User: The target is the ribosomal processing cysteine protease Prp from Spirochaetota.

Target sequence (residues written without a prefix): MITVMFNVYANGLLNTITISGHAEFDKKGKDIVCAAVSVLIQTFYMTLKQLDGLIVNLIDDKVFSVTIENDFKNYTETLYGICSFLLTGIYLLKKNYPDYIKIINKGVNNGTS

Starting antibody Fv (heavy chain H: and light chain L:, each numbered sequentially): VH: EVQLVESGGGLVQPGGSLRLSCAASGFIIGSRLIHWVRQAPGKGLEWVASIISYARTISYADSVKGRFTISADTSKNTAYLQMNSLRAEDTAVYYCARVSPKGPGASFDYWGQGTLVTVSS VL: DIQMTQSPSSLSASVGDRVTITCRASQSIGNYLAWYQQKPGKAPKLLIYSASTLQSGVPSRFSGSRSGTDFTLTISSLQPEDFATYYCQQSYGSGTGGITFGQGTKVEIK

Predicted complex (target, then binder):
Amino acid sequence: MITVMFNVYANGLLNTITISGHAEFDKKGKDIVCAAVSVLIQTFYMTLKQLDGLIVNLIDDKVFSVTIENDFKNYTETLYGICSFLLTGIYLLKKNYPDYIKIINKGVNNGTS
Amino acid sequence: EVQLVESGGGLVQPGGSLRLSCAASGFIIGSRLIHWVRQAPGKGLEWVASIISYARTISYADSVKGRFTISADTSKNTAYLQMNSLRAEDTAVYYCARVSPKGPGASFDYWGQGTLVTVSS
Amino acid sequence: DIQMTQSPSSLSASVGDRVTITCRASQSIGNYLAWYQQKPGKAPKLLIYSASTLQSGVPSRFSGSRSGTDFTLTISSLQPEDFATYYCQQSYGSGTGGITFGQGTKVEIK
Repeated sequence: MITVMFNVYANGLLNTITISGHAEFDKKGKDIVCAAVSVLIQTFYMTLKQLDGLIVNLIDDKVFSVTIENDFKNYTETLYGICSFLLTGIYLLKKNYPDYIKIINKGVNNGTS
Repeated sequence: EVQLVESGGGLVQPGGSLRLSCAASGFIIGSRLIHWVRQAPGKGLEWVASIISYARTISYADSVKGRFTISADTSKNTAYLQMNSLRAEDTAVYYCARVSPKGPGASFDYWGQGTLVTVSS
Repeated sequence: DIQMTQSPSSLSASVGDRVTITCRASQSIGNYLAWYQQKPGKAPKLLIYSASTLQSGVPSRFSGSRSGTDFTLTISSLQPEDFATYYCQQSYGSGTGGITFGQGTKVEIK
């Protein structure tokens, strides 16, 4: 099972998203659920890195975790689009593969600097 | 131009129900935090509820939990507040408001005109 | 819940006066504080966000500052259009106890 855990800032933008575990939908190398989640989260990270001056922290260890720091510069409109695209994709995968993806929505996490 | 328009207020008896609407224009509601804030006659402002559709994140004030339900229909660009088990203390002007995209906090840069809800026998 | 204690609850002032309104938070809220102006029969209008940042289109006579858990709205030279009720609002608690407002400060003509 893949676990997707996320929280948002008080303004509604994604703060941190963390991916852990394995779907075990199919054999390693053939698992389309793992492949789909991997493409979504890696594309998300790579897209954020194109926004010059935005501070994005990556943890790539036992878990894959992306954090957007709270200095959004002039990118807030763009970030709403990017974050919406990502979570729409994650919820679509949960709808289609409910036994293989767990979503933990931690809600608003403001004030933690 | 960003606009928010509330509707659905009126006179209702205690224990009754009303559904408020917040129609948005000039932005896409599904990717924004929308809040309901109320103001009893002659009183201050009280936060009621919030929704972020894309993140499926909903919050309520303790005073309304279990009685009120916030929702959104992104195809109509409209947020809703379903108010059940209404009490006299729910009498207020109800505003919907959008969170500013500037800064990480929840500051409300656009407000509707408000809709009056009166709960009276 | 995070309580916002606003003072004074009302004040009388003349055009041209310097006006100071304060809010105290019951705990640390960082800079998660906004100030609003509200005129009778109208929705609130955002003046200051992030404790000290002026909202676009708001006159520069308005300013905000922070000292610990104490927040101040200052109007450097009161104008006739500034007679209104002012509210502070914290959003630090929006993830835990919710958003809260101060009780308001009514600024009246002396």

All structures and outcomes here are computed, and none is confirmed by experiment.

Characterise the predicted effect of L:Y32R on binding.

Advisor: Neutral: predicted binding is about the same. L:Tyr32, in CDR-L1, rests against Asn110 in a target loop, whereas arginine only grazes Asn110 and Asn70. The ring's contact seems to contribute little here, and the starting antibody remains the working design.

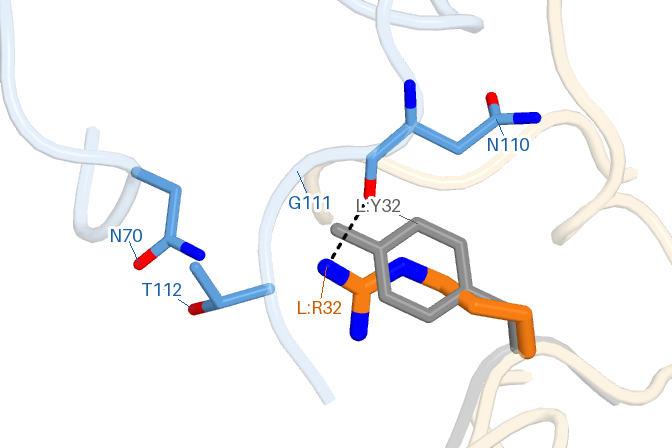
L:Y32R beside Asn70 and Asn110, with the old side chain gray, the new one orange and target residues blue. In every panel, a dashed line is a polar contact in that particular model; the text follows the consensus of the predictions, so the two can differ.

User: In the model, does H:A106L tighten or loosen the complex?

Advisor: It loosens the modelled complex. H:Ala106, in CDR-H3, sits against Ala10. Leucine reaches Asn11 too, and H:Pro101 picks up Glu77, but H:Pro104 loses its backbone hydrogen bonds with Ala10 and Asn11 and its contact with Asn70. The larger side chain probably displaces the loop, so alanine stays.

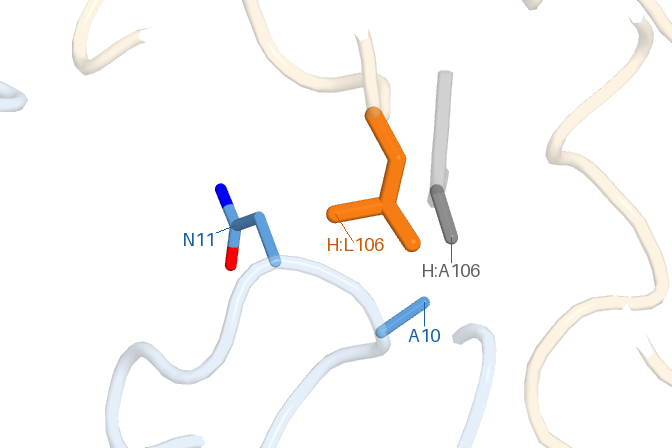
H:A106L with target residues Ala10 and Asn11.

User: Is H:S100L + L:G93A predicted to help or hurt?

Advisor: Neither, so the working design stands. H:Ser100, in CDR-H3, only brushes Asn11 and Tyr80, and leucine finds no lasting contact. In CDR-L3, L:Gly93 skims Asn110, and alanine lies just as loosely along Val108 to Asn110. H:Pro104 also lets go of Asn70. Neither new side chain appears to bury useful surface.

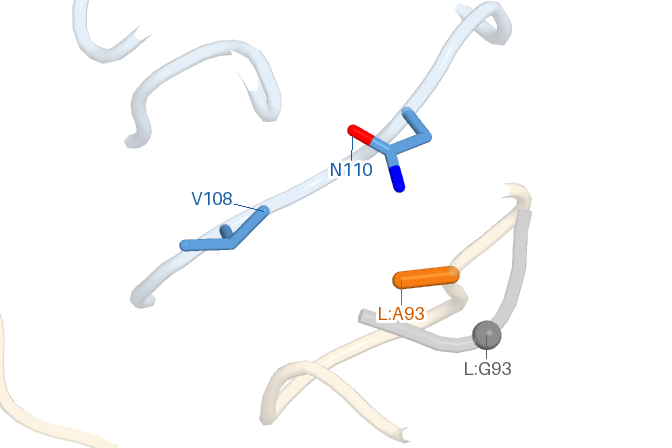
L:G93A near Val108 and Asn110.

User: Would the H:S31I + L:Y92F candidate be expected to bind less well than the working design?

Advisor: No, it is expected to bind better, and it becomes the working design. In CDR-H1, H:Ser31 hardly reaches Tyr80, while isoleucine settles against Ser84 on the same target helix. In CDR-L3, phenylalanine keeps the packing of L:Tyr92 against Asn110, though the backbone hydrogen bond goes. Nonpolar bulk against the helix is a plausible benefit, but either mutation could be responsible.

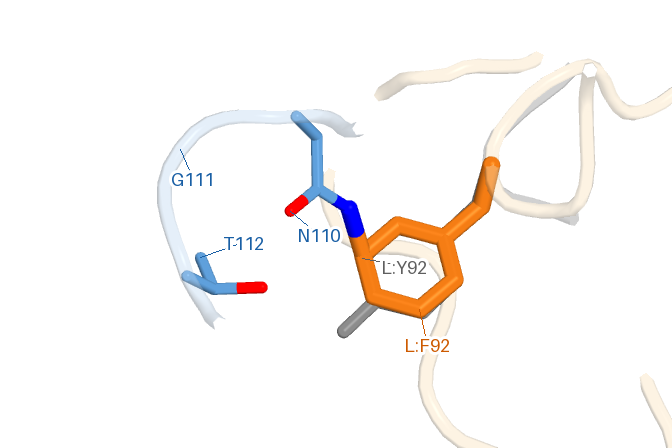
L:Y92F alongside Asn110, Gly111 and Thr112.

User: Say whether H:R56P + H:S100R raises predicted binding.

Advisor: It doesn't; it lowers predicted binding sharply, and both are dropped. H:Arg56, in CDR-H2, leans on Tyr91 and hydrogen-bonds through its backbone to Asn105, and proline does likewise. Arginine in place of H:Ser100 gives up faint contacts with Asn11 and Tyr80 and makes no stable ones. The contacts don't explain so large a loss, although proline might strain the loop.

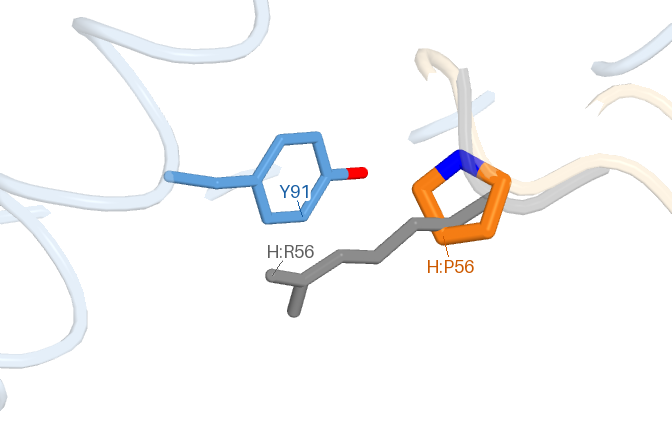
H:R56P next to Tyr91.

User: How would you characterise the computed effect of H:R56L?

Advisor: Unfavourable: computed binding suffers. Leucine preserves both the Tyr91 contact and the backbone bond to Asn105, so the contacts again offer no explanation. Arginine's charge or reach may matter, since both candidates lacking it fare worse. H:Arg56 is retained.

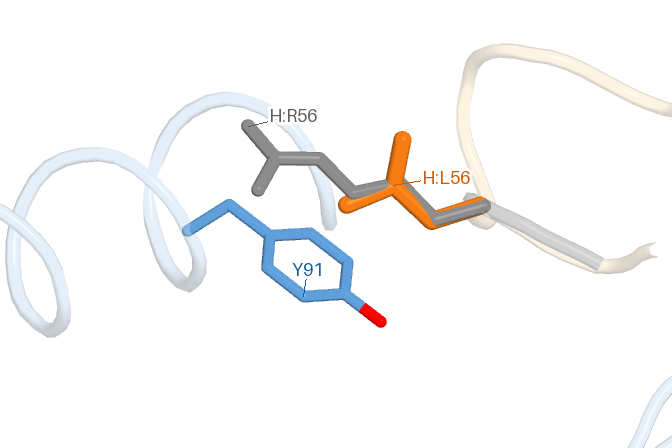
H:R56L beside Tyr91.

User: Does H:Y54L make the modelled complex tighter or looser?

Advisor: Much looser in the model. H:Tyr54, in CDR-H2, lies against Cys83, Ser84 and Leu87 on the helix and hydrogen-bonds to the backbone of Gly12 and Leu14. Leucine holds only Ser84, and a new contact between H:Leu33 and Ala10 does not compensate. Tyrosine stays, probably because a broad ring tipped with a hydroxyl can bridge helix and loop.

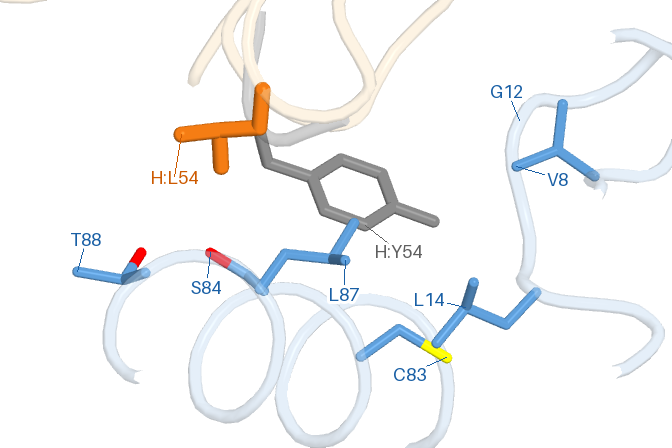
H:Y54L among Gly12, Leu14, Cys83, Ser84 and Leu87.

User: Does H:A55I + H:T57F help or hurt in the prediction?

Advisor: It hurts predicted binding, and neither is kept. Both positions are in CDR-H2, facing target strands. Isoleucine adds Val8 to the Phe6 contact of H:Ala55 and retains the backbone bonds to Tyr91 and Asn105. Phenylalanine trades the H:Thr57 hydrogen bond with Asn105 for packing against Gly107 and Val108. Meanwhile H:Ile52 leaves Gly12, and H:Arg56 loses its backbone bond to Asn105. The combined bulk may shift the loop.

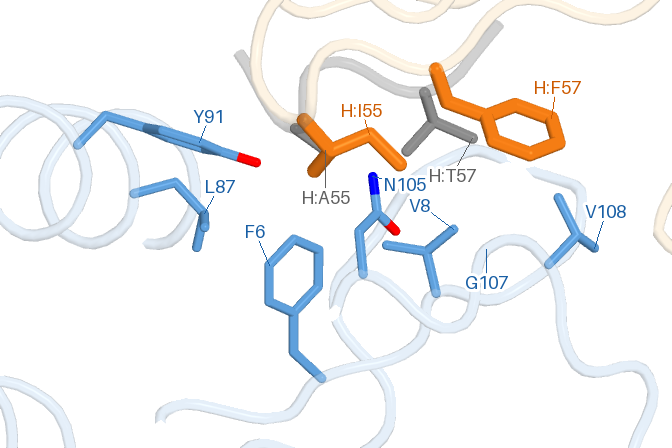
H:A55I + H:T57F with Phe6, Val8, Asn105, Gly107 and Val108.

User: Would the H:L33V candidate bind less well in the model?

Advisor: No, it is predicted to bind better, and the working design takes it up. Valine touches Asn11 just as H:Leu33 does in CDR-H1. Elsewhere H:Thr57 gains Gly107, while H:Ala55 loses Phe6 and H:Ala106 loses Ala10. These shifts give no clear reason for the gain, though a shorter side chain may fit the Asn11 loop more comfortably.

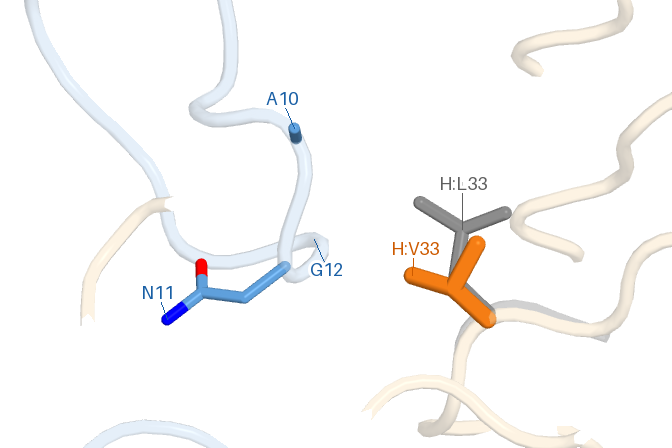
H:L33V by Ala10, Asn11 and Gly12.

User: Say whether H:Y54R + L:F92Y increases computed binding.

Advisor: It doesn't; computed binding falls steeply, and the working design is unchanged. Arginine hydrogen-bonds to Ser84 and lies against it, but forfeits the hold of H:Tyr54 on Gly12, Cys83 and Leu87. Tyrosine in place of L:Phe92 meets Gly111 instead of Asn110. The light chain may contribute, but the large loss with H:Y54L alone makes the missing H:Tyr54 ring the likelier cause.

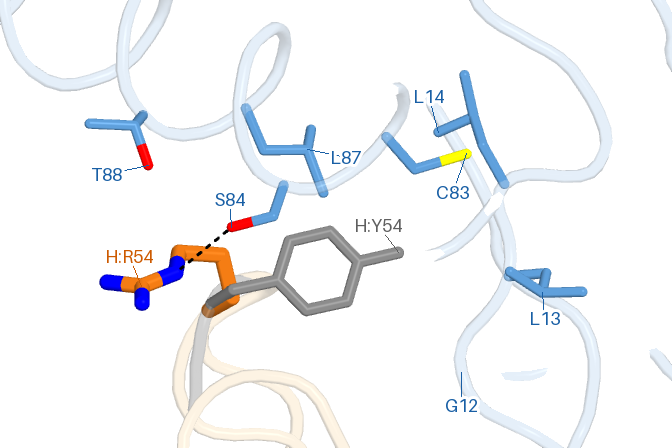
H:Y54R amid Gly12, Cys83, Ser84 and Leu87.

User: Characterise what H:I31D + L:S94N does to predicted binding.

Advisor: It is unfavourable: predicted binding weakens, and the pair is set aside. H:Ile31, which rests on Tyr80 in the working design, gives way to an aspartate that hydrogen-bonds to Ser84. In CDR-L3, asparagine sits against Val108, which L:Ser94 merely grazes. Replacing nonpolar packing with a charge that must shed water could be costly, though this candidate cannot separate the two effects.

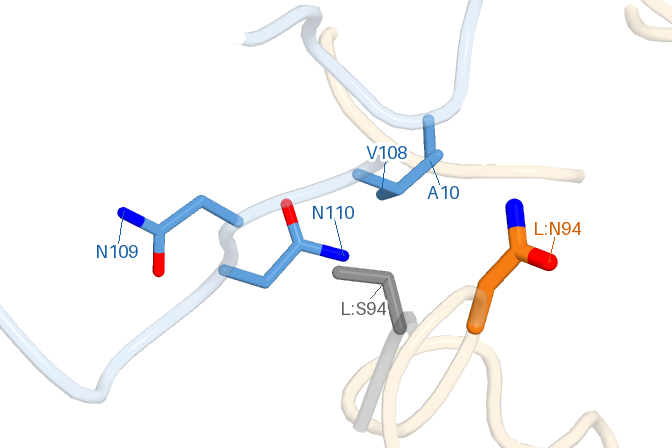
L:S94N near Val108, Asn109 and Asn110.

User: In the model, does L:G95D tighten the complex or loosen it?

Advisor: Neither; the modelled complex holds about as well, and glycine stays. L:Gly95, in CDR-L3, scarcely reaches Val108, and the same is true of aspartate. At this edge of the interface the charge probably remains in water.

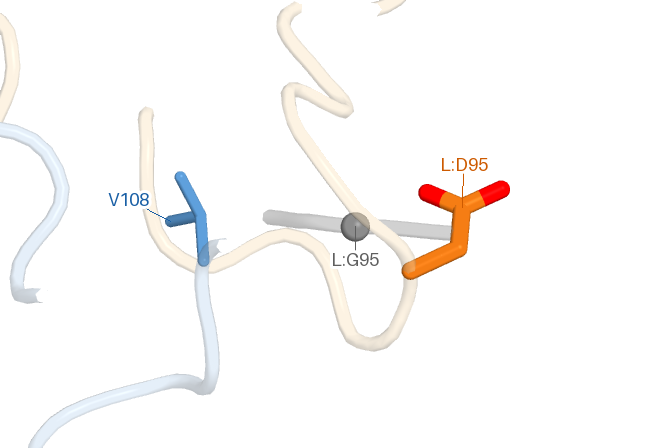
L:G95D close to Val108.

User: Should H:R32W + H:P101W help or hurt, going by the prediction?

Advisor: It is predicted to hurt, so neither carries forward. H:Arg32, in CDR-H1, forms a salt bridge with Glu77 and lies against Tyr80, while tryptophan there has no stable partner. Tryptophan replacing H:Pro101 keeps Thr76 and Tyr80 and adds Glu77. H:Tyr54 also regains its bond to the Leu14 backbone, and H:Ala106 its contact with Ala10. The lost salt bridge may outweigh these additions, though bulk in CDR-H3 could also be at fault.

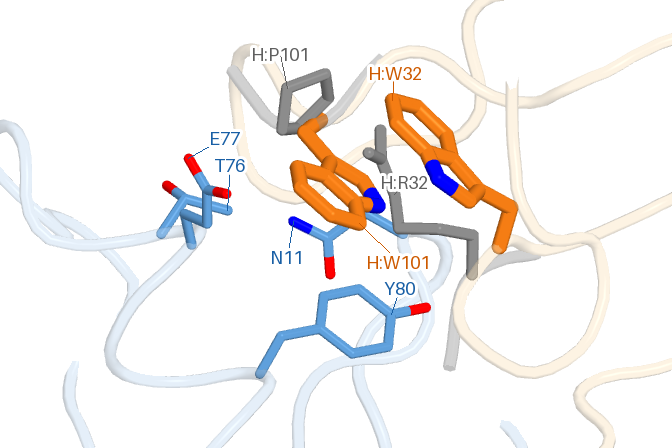
H:R32W + H:P101W around Thr76, Glu77 and Tyr80.

User: Is the H:R32K + L:F92W candidate expected to bind less well than the working design?

Advisor: No, about as well in the prediction, which leaves the working design as it is. Lysine keeps the Glu77 salt bridge and Tyr80 contact of H:Arg32. Tryptophan keeps the Asn110 contact of L:Phe92, adding a backbone bond to that residue and contact with Thr112. Unless the effects cancel, this suggests that either positive side chain can serve Glu77 and that a larger ring adds little.

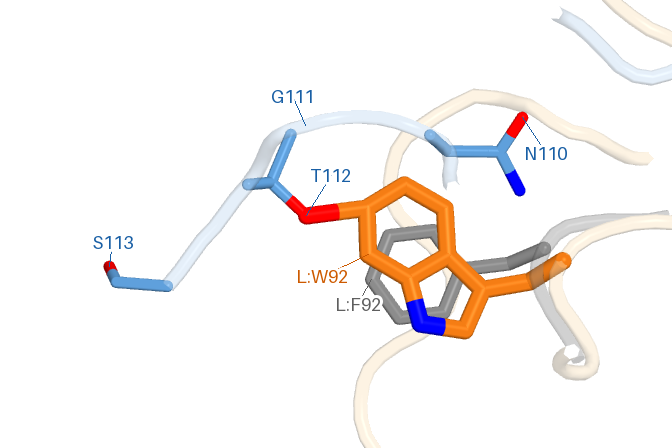
L:F92W along Asn110, Gly111 and Thr112.

User: Say whether H:T57V + L:S94N raises modelled binding.

Advisor: It does raise modelled binding, and both join the working design. Valine, shaped like H:Thr57 but without the hydroxyl, keeps Gly107 and gives up the Asn105 hydrogen bond, which thus seems dispensable. Asparagine again turns the glancing contact of L:Ser94 with Val108 into packing. H:Arg32 gains a hydrogen bond to Tyr80, and backbone bonding to Asn11 passes from H:Gly103 and H:Pro104 to H:Pro101. Neither mutation is tested alone, but this result casts further suspicion on the aspartate in H:I31D + L:S94N.

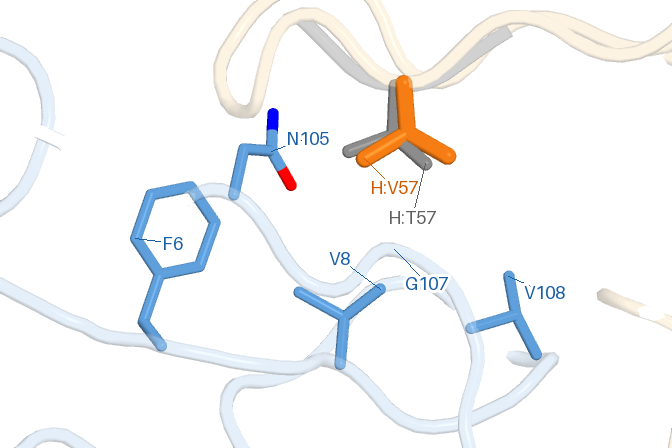
H:T57V near Asn105, Gly107 and Val108.

User: Characterise the effect of H:I31L + H:V33L on modelled binding.

Advisor: Strongly unfavourable: modelled binding suffers greatly, and both are discarded. Where H:Ile31 rests on Tyr80, leucine only skims Tyr80 and Ser84. Leucine replacing H:Val33 still meets Asn11. H:Arg32 loses its hydrogen bond to Tyr80, and H:Pro101 loses both Tyr80 and Asn11. Bonds appear from H:Tyr54 to Leu14, H:Gly103 to Asn11 and L:Gly95 to Val108, without making up the loss. Undoing H:L33V probably costs something, and the weaker hold on Tyr80 may add to it.

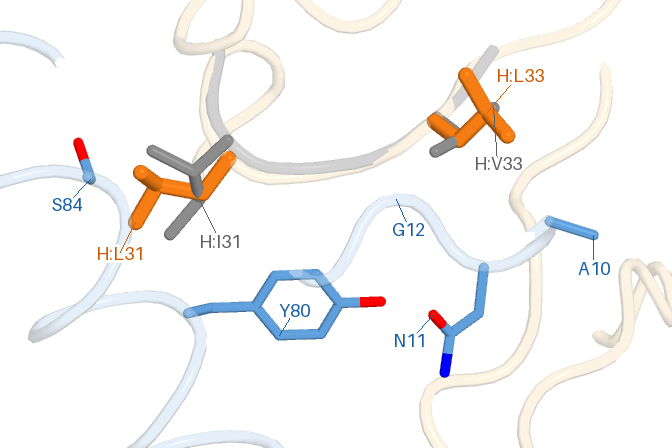
H:I31L + H:V33L with Asn11, Gly12, Tyr80 and Ser84.

User: Which design is best overall?

Advisor: The one carrying H:S31I + H:L33V + H:T57V + L:Y92F + L:S94N. It is predicted to bind far better than the starting antibody, with a confidently modelled interface.

Its sequence is: VH: EVQLVESGGGLVQPGGSLRLSCAASGFIIGIRVIHWVRQAPGKGLEWVASIISYARVISYADSVKGRFTISADTSKNTAYLQMNSLRAEDTAVYYCARVSPKGPGASFDYWGQGTLVTVSS VL: DIQMTQSPSSLSASVGDRVTITCRASQSIGNYLAWYQQKPGKAPKLLIYSASTLQSGVPSRFSGSRSGTDFTLTISSLQPEDFATYYCQQSFGNGTGGITFGQGTKVEIK

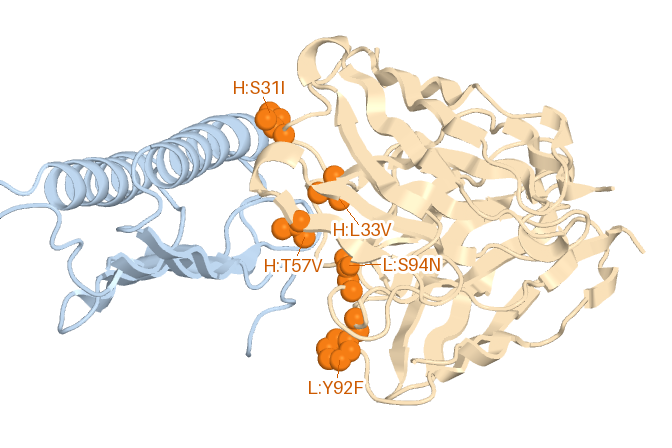
The whole final complex, with the target pale blue, the antibody pale orange and side chains that differ from the start as orange spheres.

User: What does this target want from a binder?

Advisor: The predictions favor a heavy chain that holds both the helix from Thr76 to Tyr91 and the loop around Asn11. The clearest preference is H:Tyr54, covering Cys83, Ser84 and Leu87 while bonding to the Gly12 backbone. Glu77 appears to want a positive partner, H:Arg32 or lysine, and Tyr91 is best served by H:Arg56 among the residues tried. Compact side chains suit the Asn11 loop, namely H:Val33 and H:Ala106.

Less certainly, since they arrive in pairs, the predictions favor H:Ile31 against Tyr80, H:Val57 against Gly107, L:Asn94 against Val108 and an aromatic such as L:Phe92 by Asn110. Changes at L:Tyr32, L:Gly93 and L:Gly95 make little difference.

The predictions argue against replacing H:Tyr54 or H:Arg56 and against enlarging H:Val33 or H:Ala106. They also disfavor the candidates that remove the Glu77 salt bridge, replace H:Ile31, or add bulk at H:Ala55 and H:Thr57 together. Above all, they favor avoiding new side-chain contacts that come at the expense of the loops' backbone hydrogen bonds without a better fit in return.